# Mutating a nanobody against a TonB C-terminal domain

Target, a TonB C-terminal domain-containing protein from Spirosoma pollinicola: MNPFGTYLRQNMKYPQAARQAQKEGKVFVNFIVNERGGIEEARVLKSLDSELDAEAVRLVQRMPAWTPGKVNGSVVACRYNLPIPFDL

Starting nanobody: QVQLQESGGGLVQAGGSLRLSCAVSGSLSDISDFDWYRQAPGKQRELVASLIDFSLKDYADSVKGRFTITRDNAKNTVYLQMNSLKPEDTAVYYCHAGNYERIFSADEGNYWGQGTQVTVSS

Folding the sequences together gives this model.
């Protein structure tokens, strides 16, 4: 099972102009998963298109709470990179 | 299951270079990212370098231009080339592999090595 794929299928709002122009690809978003599993400091690392970039950031910011990272049993804040695929 | 083993740490003078290696074994089919983290005494573990989706490289600002992450697919090994080392680079360095696109967890689906000590003398 792929919870991330399910999240994208249920929540993605493919921008109409990008769909009409048949723009596809990946937007890479960098963000922090804080010690409570919340998402902070989301930013685009590898741009694809301004409208697709904006949708990618929106999707990351609206993700459900993550299970926080642990090092030796202790919760830590971690920075992550996540490719957001846009496929028609 | 993925297993990671770091090597190549040691003592080096400021301005020097080291190359860290991370041997990767096990099933790699679900791994999308390789990263190097470091942890100095009394500090939180920080992300230093990432190899994202096997191609995109990203670095912490404090190491840009000095560190380079690479991968050798034939040897299943990820490297961190560290040049122009500074005393503030002293830390335990950890190799990390993950599949962030498949689950909402910074714990499950994440694999860590045991760490290798890098000490940079002034």
């Amino acid at each position: 099972m792929n919870p991330f794929g399910t999240y994208l299928r249920q929540n993605m709002k493919y921008p109409q102009a990008a769909r009409q122009a048949q723009k596809e690809g990946k937007v890479f978003v960098n963000f922090i998963v804080n010690e409570r599993g919340g998402i902070e400091e989301a930013r685009v690392l590898k741009s694809l298109d301004s409208e697709l970039d904006a949708e990618a950031v929106r999707l990351v910011q609206r993700m459900p709470a993550w299970t926080p990272g642990k090092v030796n049993g202790s919760v830590v804040a971690c920075r992550y990179n996540l490719p957001i695929p846009f496929d028609l | 299951q993925v297993q990671l083993q770091e090597s190549g740490g040691g003592l080096v003078q400021a301005g020097g270079s080291l190359r860290l290696s991370c041997a990767v074994s096990g099933s790699l089919s679900d791994i999308s990212d390789f990263d190097w983290y470091r942890q100095a005494p009394g500090k939180q573990r920080e992300l230093v370098a990432s190899l994202i989706d096997f191609s995109l490289k990203d670095y912490a600002d404090s190491v840009k231009g000095r560190f380079t992450i690479t991968r050798d697919n034939a040897k299943n090994t990820v490297y961190l080339q560290m040049n122009s080392l500074k005393p503030e680079d002293t830390a335990v360095y950890y190799c990390h592999a993950g599949n962030y696109e498949r689950i909402f967890s910074a714990d499950e689906g994440n694999y860590w090595g045991q760490g290798t000590q890098v000490t940079v003398s002034s």

The target site includes helical F4 and Y7, strand residues such as F28, L45 and C78 through P83, and a loop around W66. Numbering is sequential along each chain, with no antibody scheme. Every binding outcome here is computed from a predicted structure, and nothing is measured.

The starting nanobody is the current lead. It has no reliable pose on the target, so its contacts cannot be assigned.

## Across the binder's loops

Trial 1 is S50R+D53Q, in CDR2, where the old contacts are unknown. The variant is predicted to bind worse. It adds bulk and positive charge, but no pose emerges to explain the loss.

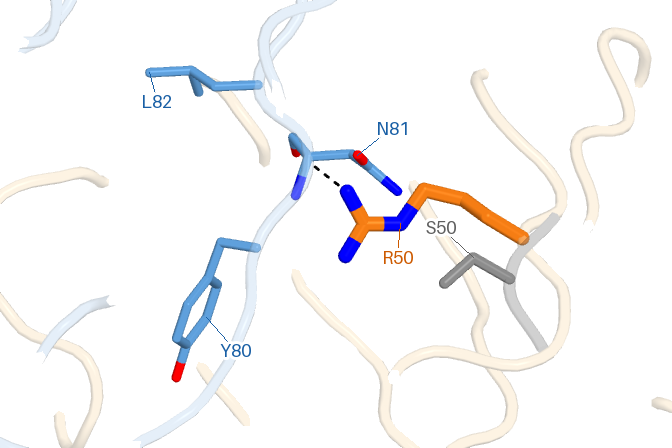
S50R with target Y80, N81 and L82; in close-ups the old side chain is gray, the new one orange and the target blue. Only one of the repeated predictions is pictured each time, with dashes for its possible hydrogen bonds; the text goes by what most predictions agree on, which may be fewer bonds.

Trial 2, D33R+S105Y, reverses a CDR1 charge and enlarges a CDR3 serine. Predicted binding is worse, and the placement stays uncertain.

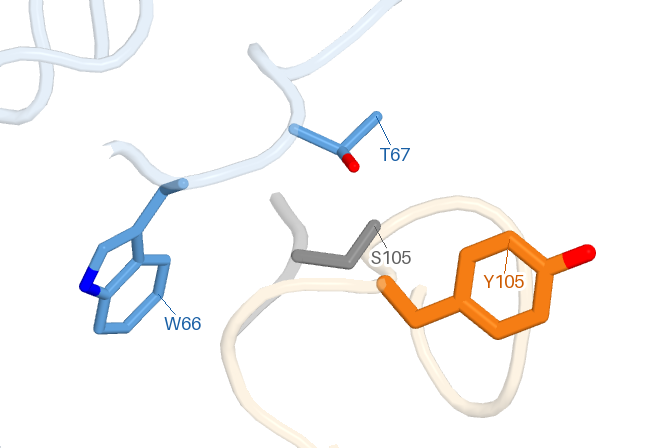
S105Y with target W66 and T67.

Trial 3, D58S+F104S, trades a CDR2 acid and a CDR3 aromatic for serines. This is predicted to bind worse, again without a dependable pose. Losing hydrophobic surface is one possible cause.

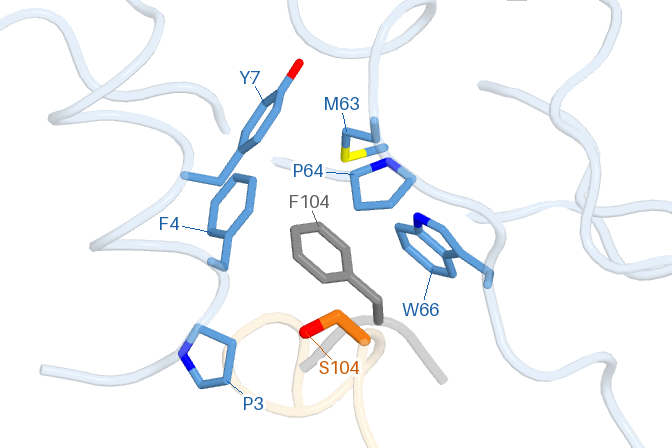
F104S with target F4, Y7, M63 and W66.

Trial 4 makes two modest CDR3 changes, S105G+N110Q. Predicted binding is about the same, and the pose remains unresolved.

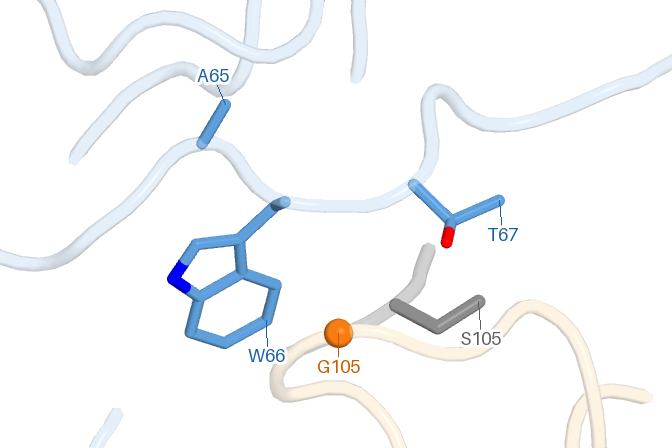
S105G with target A65, W66 and T67.

Trial 5, D53G+S105N, removes an acidic side chain from CDR2 and puts an amide in CDR3. The prediction is for worse binding, with no trustworthy contacts to say why.

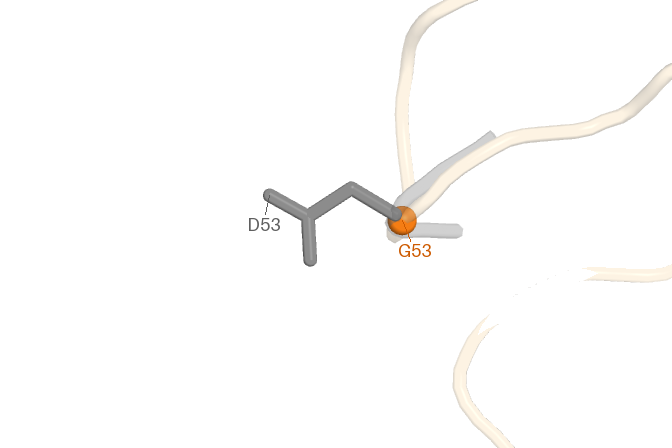
D53G, with the old binder laid onto the new pose and no target residue close enough to draw.

Trial 6, I103W+F104Y+S105Y, makes three consecutive CDR3 residues large aromatics. Predicted binding hardly changes and the binder remains unplaced, so this added ring surface is not enough.

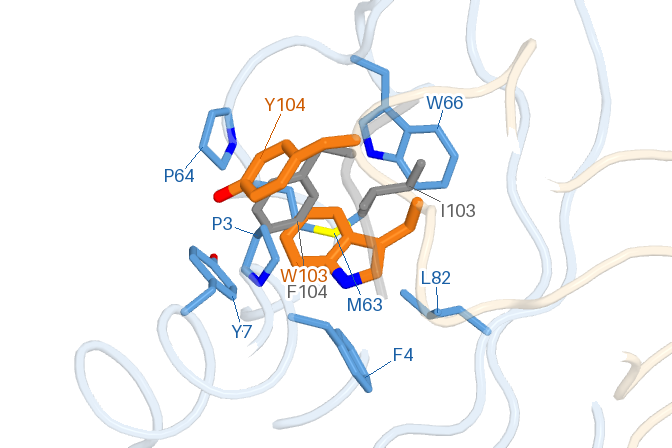
I103W+F104Y with target F4, Y7, W66 and L82.

Trial 7, Y100H+F104Q, swaps two CDR3 aromatics for more polar residues. Still lacking a clear pose, it is predicted to bind worse. Like trial 3, it suggests that the original rings are useful.

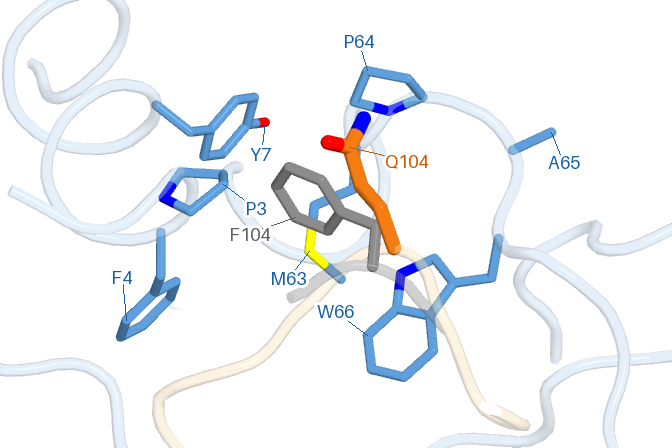
F104Q with target F4, Y7, M63 and W66.

Trial 8, S50K+L56F, brings a positive charge and a ring into CDR2. Predicted binding is worse, and no firm pose separates the two effects. The starting sequence remains the current lead.

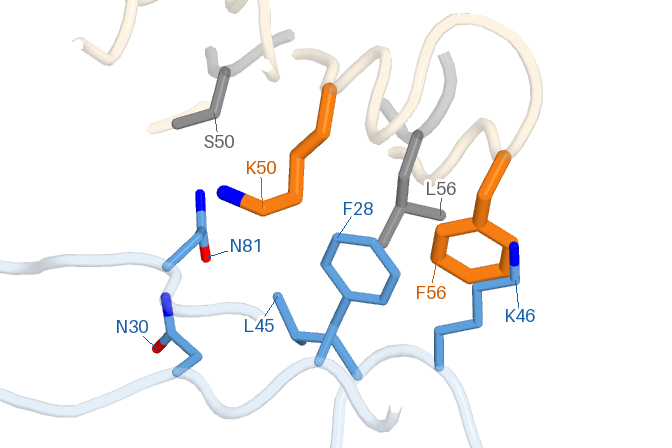
S50K+L56F with target F28, L45, K46 and N81.

## CDR3 and the surface around target W66

Trial 9, G98L+I103L, replaces a glycine and an isoleucine, neither with known contacts. The pair is predicted to bind better and becomes the current lead. A credible pose now appears, with L98 against target W66 and L103 against target F4 and W66. Leucines plausibly suit this aromatic patch by burying nonpolar surface, and replacing glycine may also steady the loop.

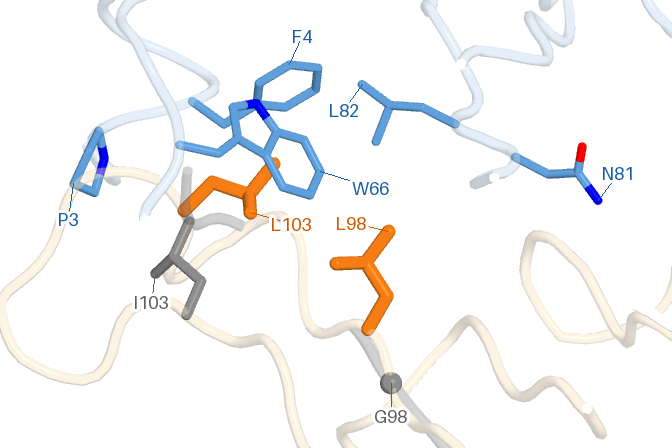
G98L+I103L with target F4, W66 and L82.

Trial 10 is E101S+G109Y+N110Q. In the current lead, E101 touches target N2, G109 has no consistent partner, and N110 rests on and hydrogen-bonds to target Y80. Predicted binding is better, and all three carry forward. S101 and Q110 keep those contacts, Y109 lies against target W66 and T67, and both Y109 and Q110 hydrogen-bond to the T67 backbone. Elsewhere, binder L47 replaces Y37 in packing against target R79, and F104 leaves target P3. Tyrosine offers both a ring and a hydroxyl to the target loop, which may help, though no mutation is isolated.

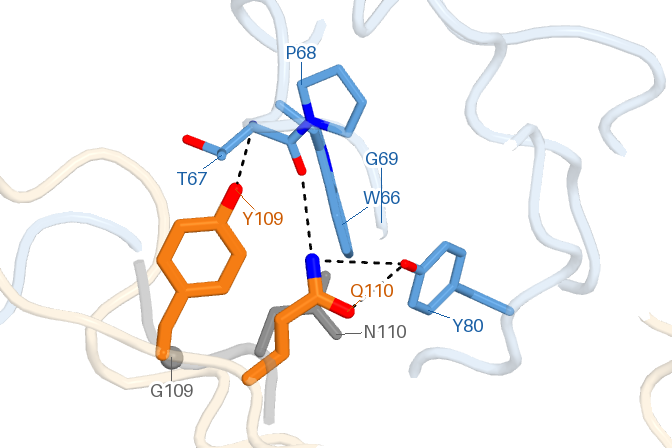
G109Y+N110Q with target W66, T67 and Y80.

Trial 11, S50K+L103V, changes a serine that hydrogen-bonds to target N81 and a leucine that contacts target F4, W66 and L82. It is predicted to bind worse. K50 only grazes N81, and the shorter V103 no longer reaches L82. Binder L98 and Y109 gain target Y80 and F104 regains P3, but contacts with target R79 and L45 are lost, including a backbone hydrogen bond from binder Y37. Every variant with lysine or arginine at 50 has fared worse, suggesting that long cations fit poorly there.

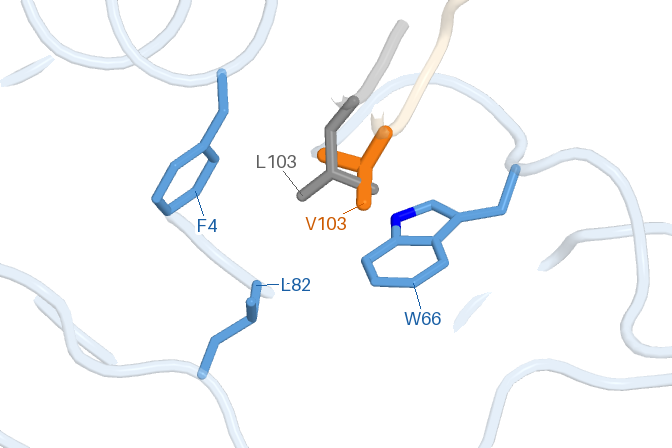
L103V with target F4, W66 and L82.

Trial 12 is L98Q+F104A. L98 sits on target W66, while F104 nestles among target F4, Y7, M63 and P64. The variant is predicted to bind far worse, and no reliable pose survives. A polar amide and a small methyl group probably cannot replace that hydrophobic packing, though the share of each is unknown.

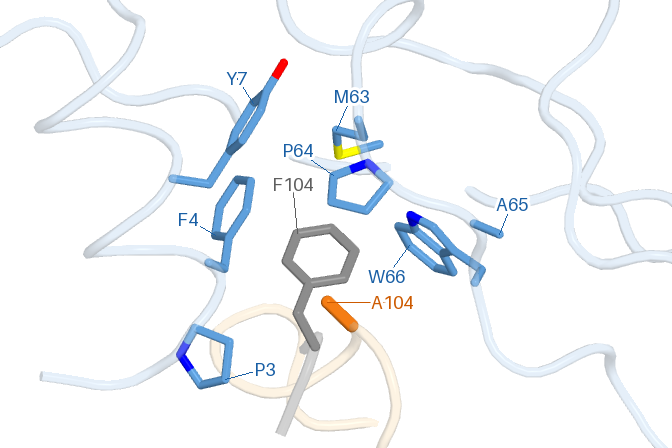
F104A with target F4, Y7, M63 and P64.

Trial 13 is Y100T+L103M. Y100 covers target F4, L82 and P83, and L103 meets target F4, W66 and L82. Predicted binding is far worse, and the pose becomes uncertain. Threonine lacks the ring's reach, and flexible methionine may fit less snugly than leucine. The trial 10 design stays the current lead.

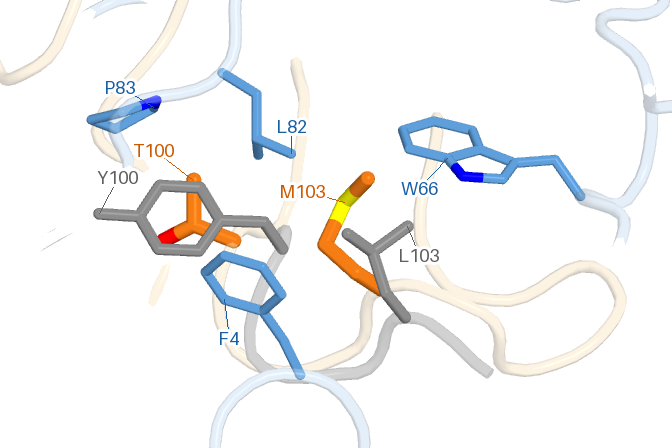
Y100T+L103M with target F4, W66, L82 and P83.

## The binder's loops and the target's strands

Trial 14 is L56F+S105G. L56 contacts target F28 and K46, while S105 just brushes target P3. This design is predicted to bind better and takes over as the current lead. F56 adds target L45 to its contacts, and G105 still only skims P3. Binder S101 and L103 gain backbone-to-backbone hydrogen bonds with target F4, while the L47 contact with R79 and the Q110 bond to T67 disappear. The larger ring may cover the strands better, and glycine may let CDR3 settle. Both mutations appeared earlier without a gain, so their value seems to depend on the surrounding sequence.

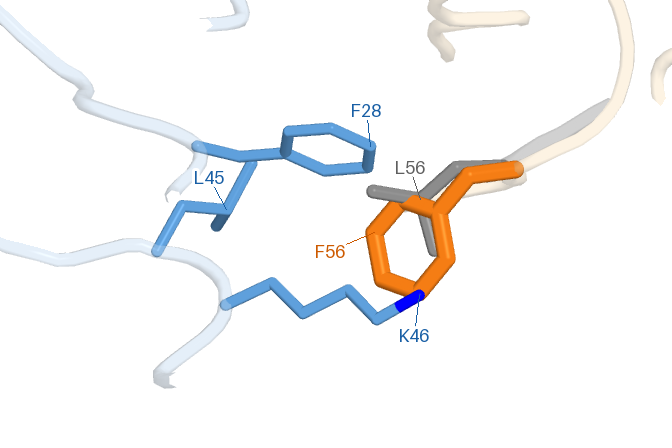
L56F with target F28, L45 and K46.

Trial 15 is Y100V+Q110W. Y100 lies on target F4, L82 and P83, and Q110 touches and hydrogen-bonds to target Y80. The prediction is for worse binding, so the current lead stands. W110 spreads over target W66 through G69 and Y80, and bonds to the T67 backbone, but the Y80 hydrogen bond is gone. V100 loses P83. Binder D53 gains target F28, and L98 gains W66 as Y109 loses it. The tryptophan's broader coverage apparently does not repay these losses.

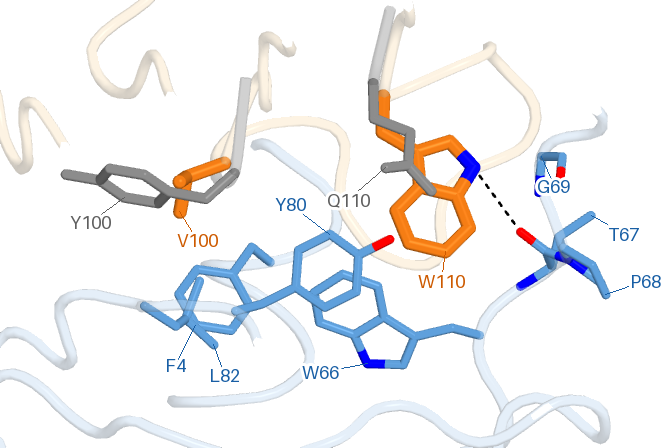
Y100V+Q110W with target F4, W66, T67, Y80 and L82.

Trial 16 is D33T+L98I. D33 only grazes target N81 and P83, and L98 now sits loosely by target W66, N81 and L82. Predicted binding is better, and both mutations are kept. T33 has no lasting contact, while I98 packs against target W66 and Y80. Binder Y100 gains packing and a backbone hydrogen bond with target N81 but leaves F4, and L103 leaves L82. Isoleucine's branching may fit between the two rings, and removing a charge from the interface rim may also help.

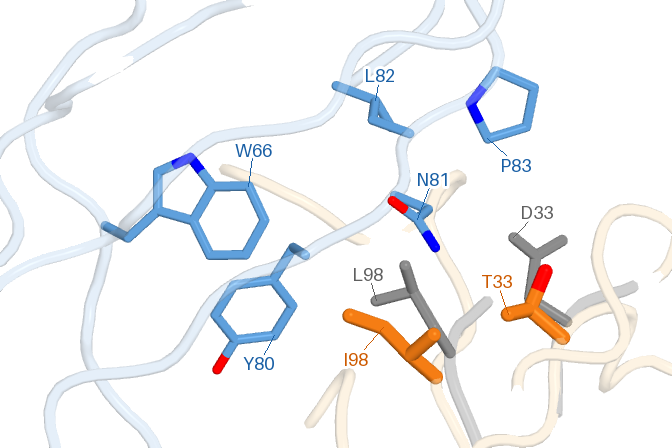
D33T+L98I with target W66, Y80, N81 and P83.

## The whole interface

The best design is that of trial 16, which carries D33T+L56F+G98I+E101S+I103L+S105G+G109Y+N110Q. It has a confidently modelled interface and is predicted to bind far better than the start.

Final nanobody: QVQLQESGGGLVQAGGSLRLSCAVSGSLSDISTFDWYRQAPGKQRELVASLIDFSFKDYADSVKGRFTITRDNAKNTVYLQMNSLKPEDTAVYYCHAINYSRLFGADEYQYWGQGTQVTVSS

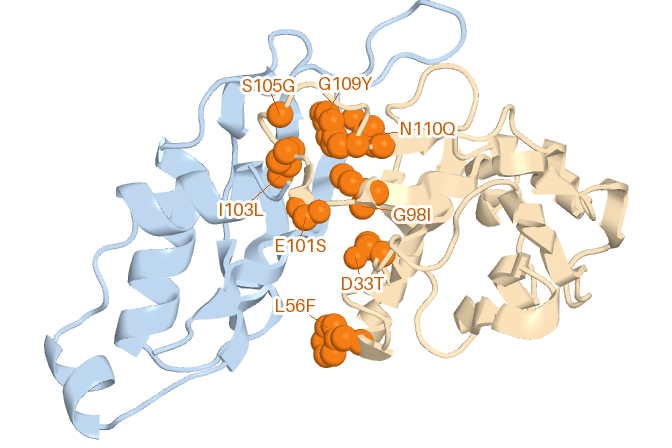
The final complex, with the target pale blue, the binder pale orange and side chains that differ from the start as orange spheres.

## What this target wants

The predictions favor a hydrophobic CDR3 against the target's aromatic patch: isoleucine or leucine at binder 98 on W66, leucine at 103 on F4 and W66, and phenylalanine at 104 among F4, Y7, M63, P64 and W66. They favor tyrosine at 100 along target N81 to P83, and at 109, where it meets W66 and bonds to the T67 backbone. Binder 101 and 103 bond to target F4 through their backbones, and an amide at 110 bonds to Y80.

On the strands, the favored design has a small hydroxyl at binder 50 for target N81, hydrophobic I52 and F56 on target F28, and an acid at 53 forming a salt bridge with target K26. Framework Y37, R45, L47 and W112 cover target V71, C78 and R79.

The predictions argue against long cations at 50, losing the acid at 53, a polar residue at 98, valine or methionine at 103, and smaller or nonaromatic residues at 100 and 104. Since mutations always came in groups, these preferences remain inferences.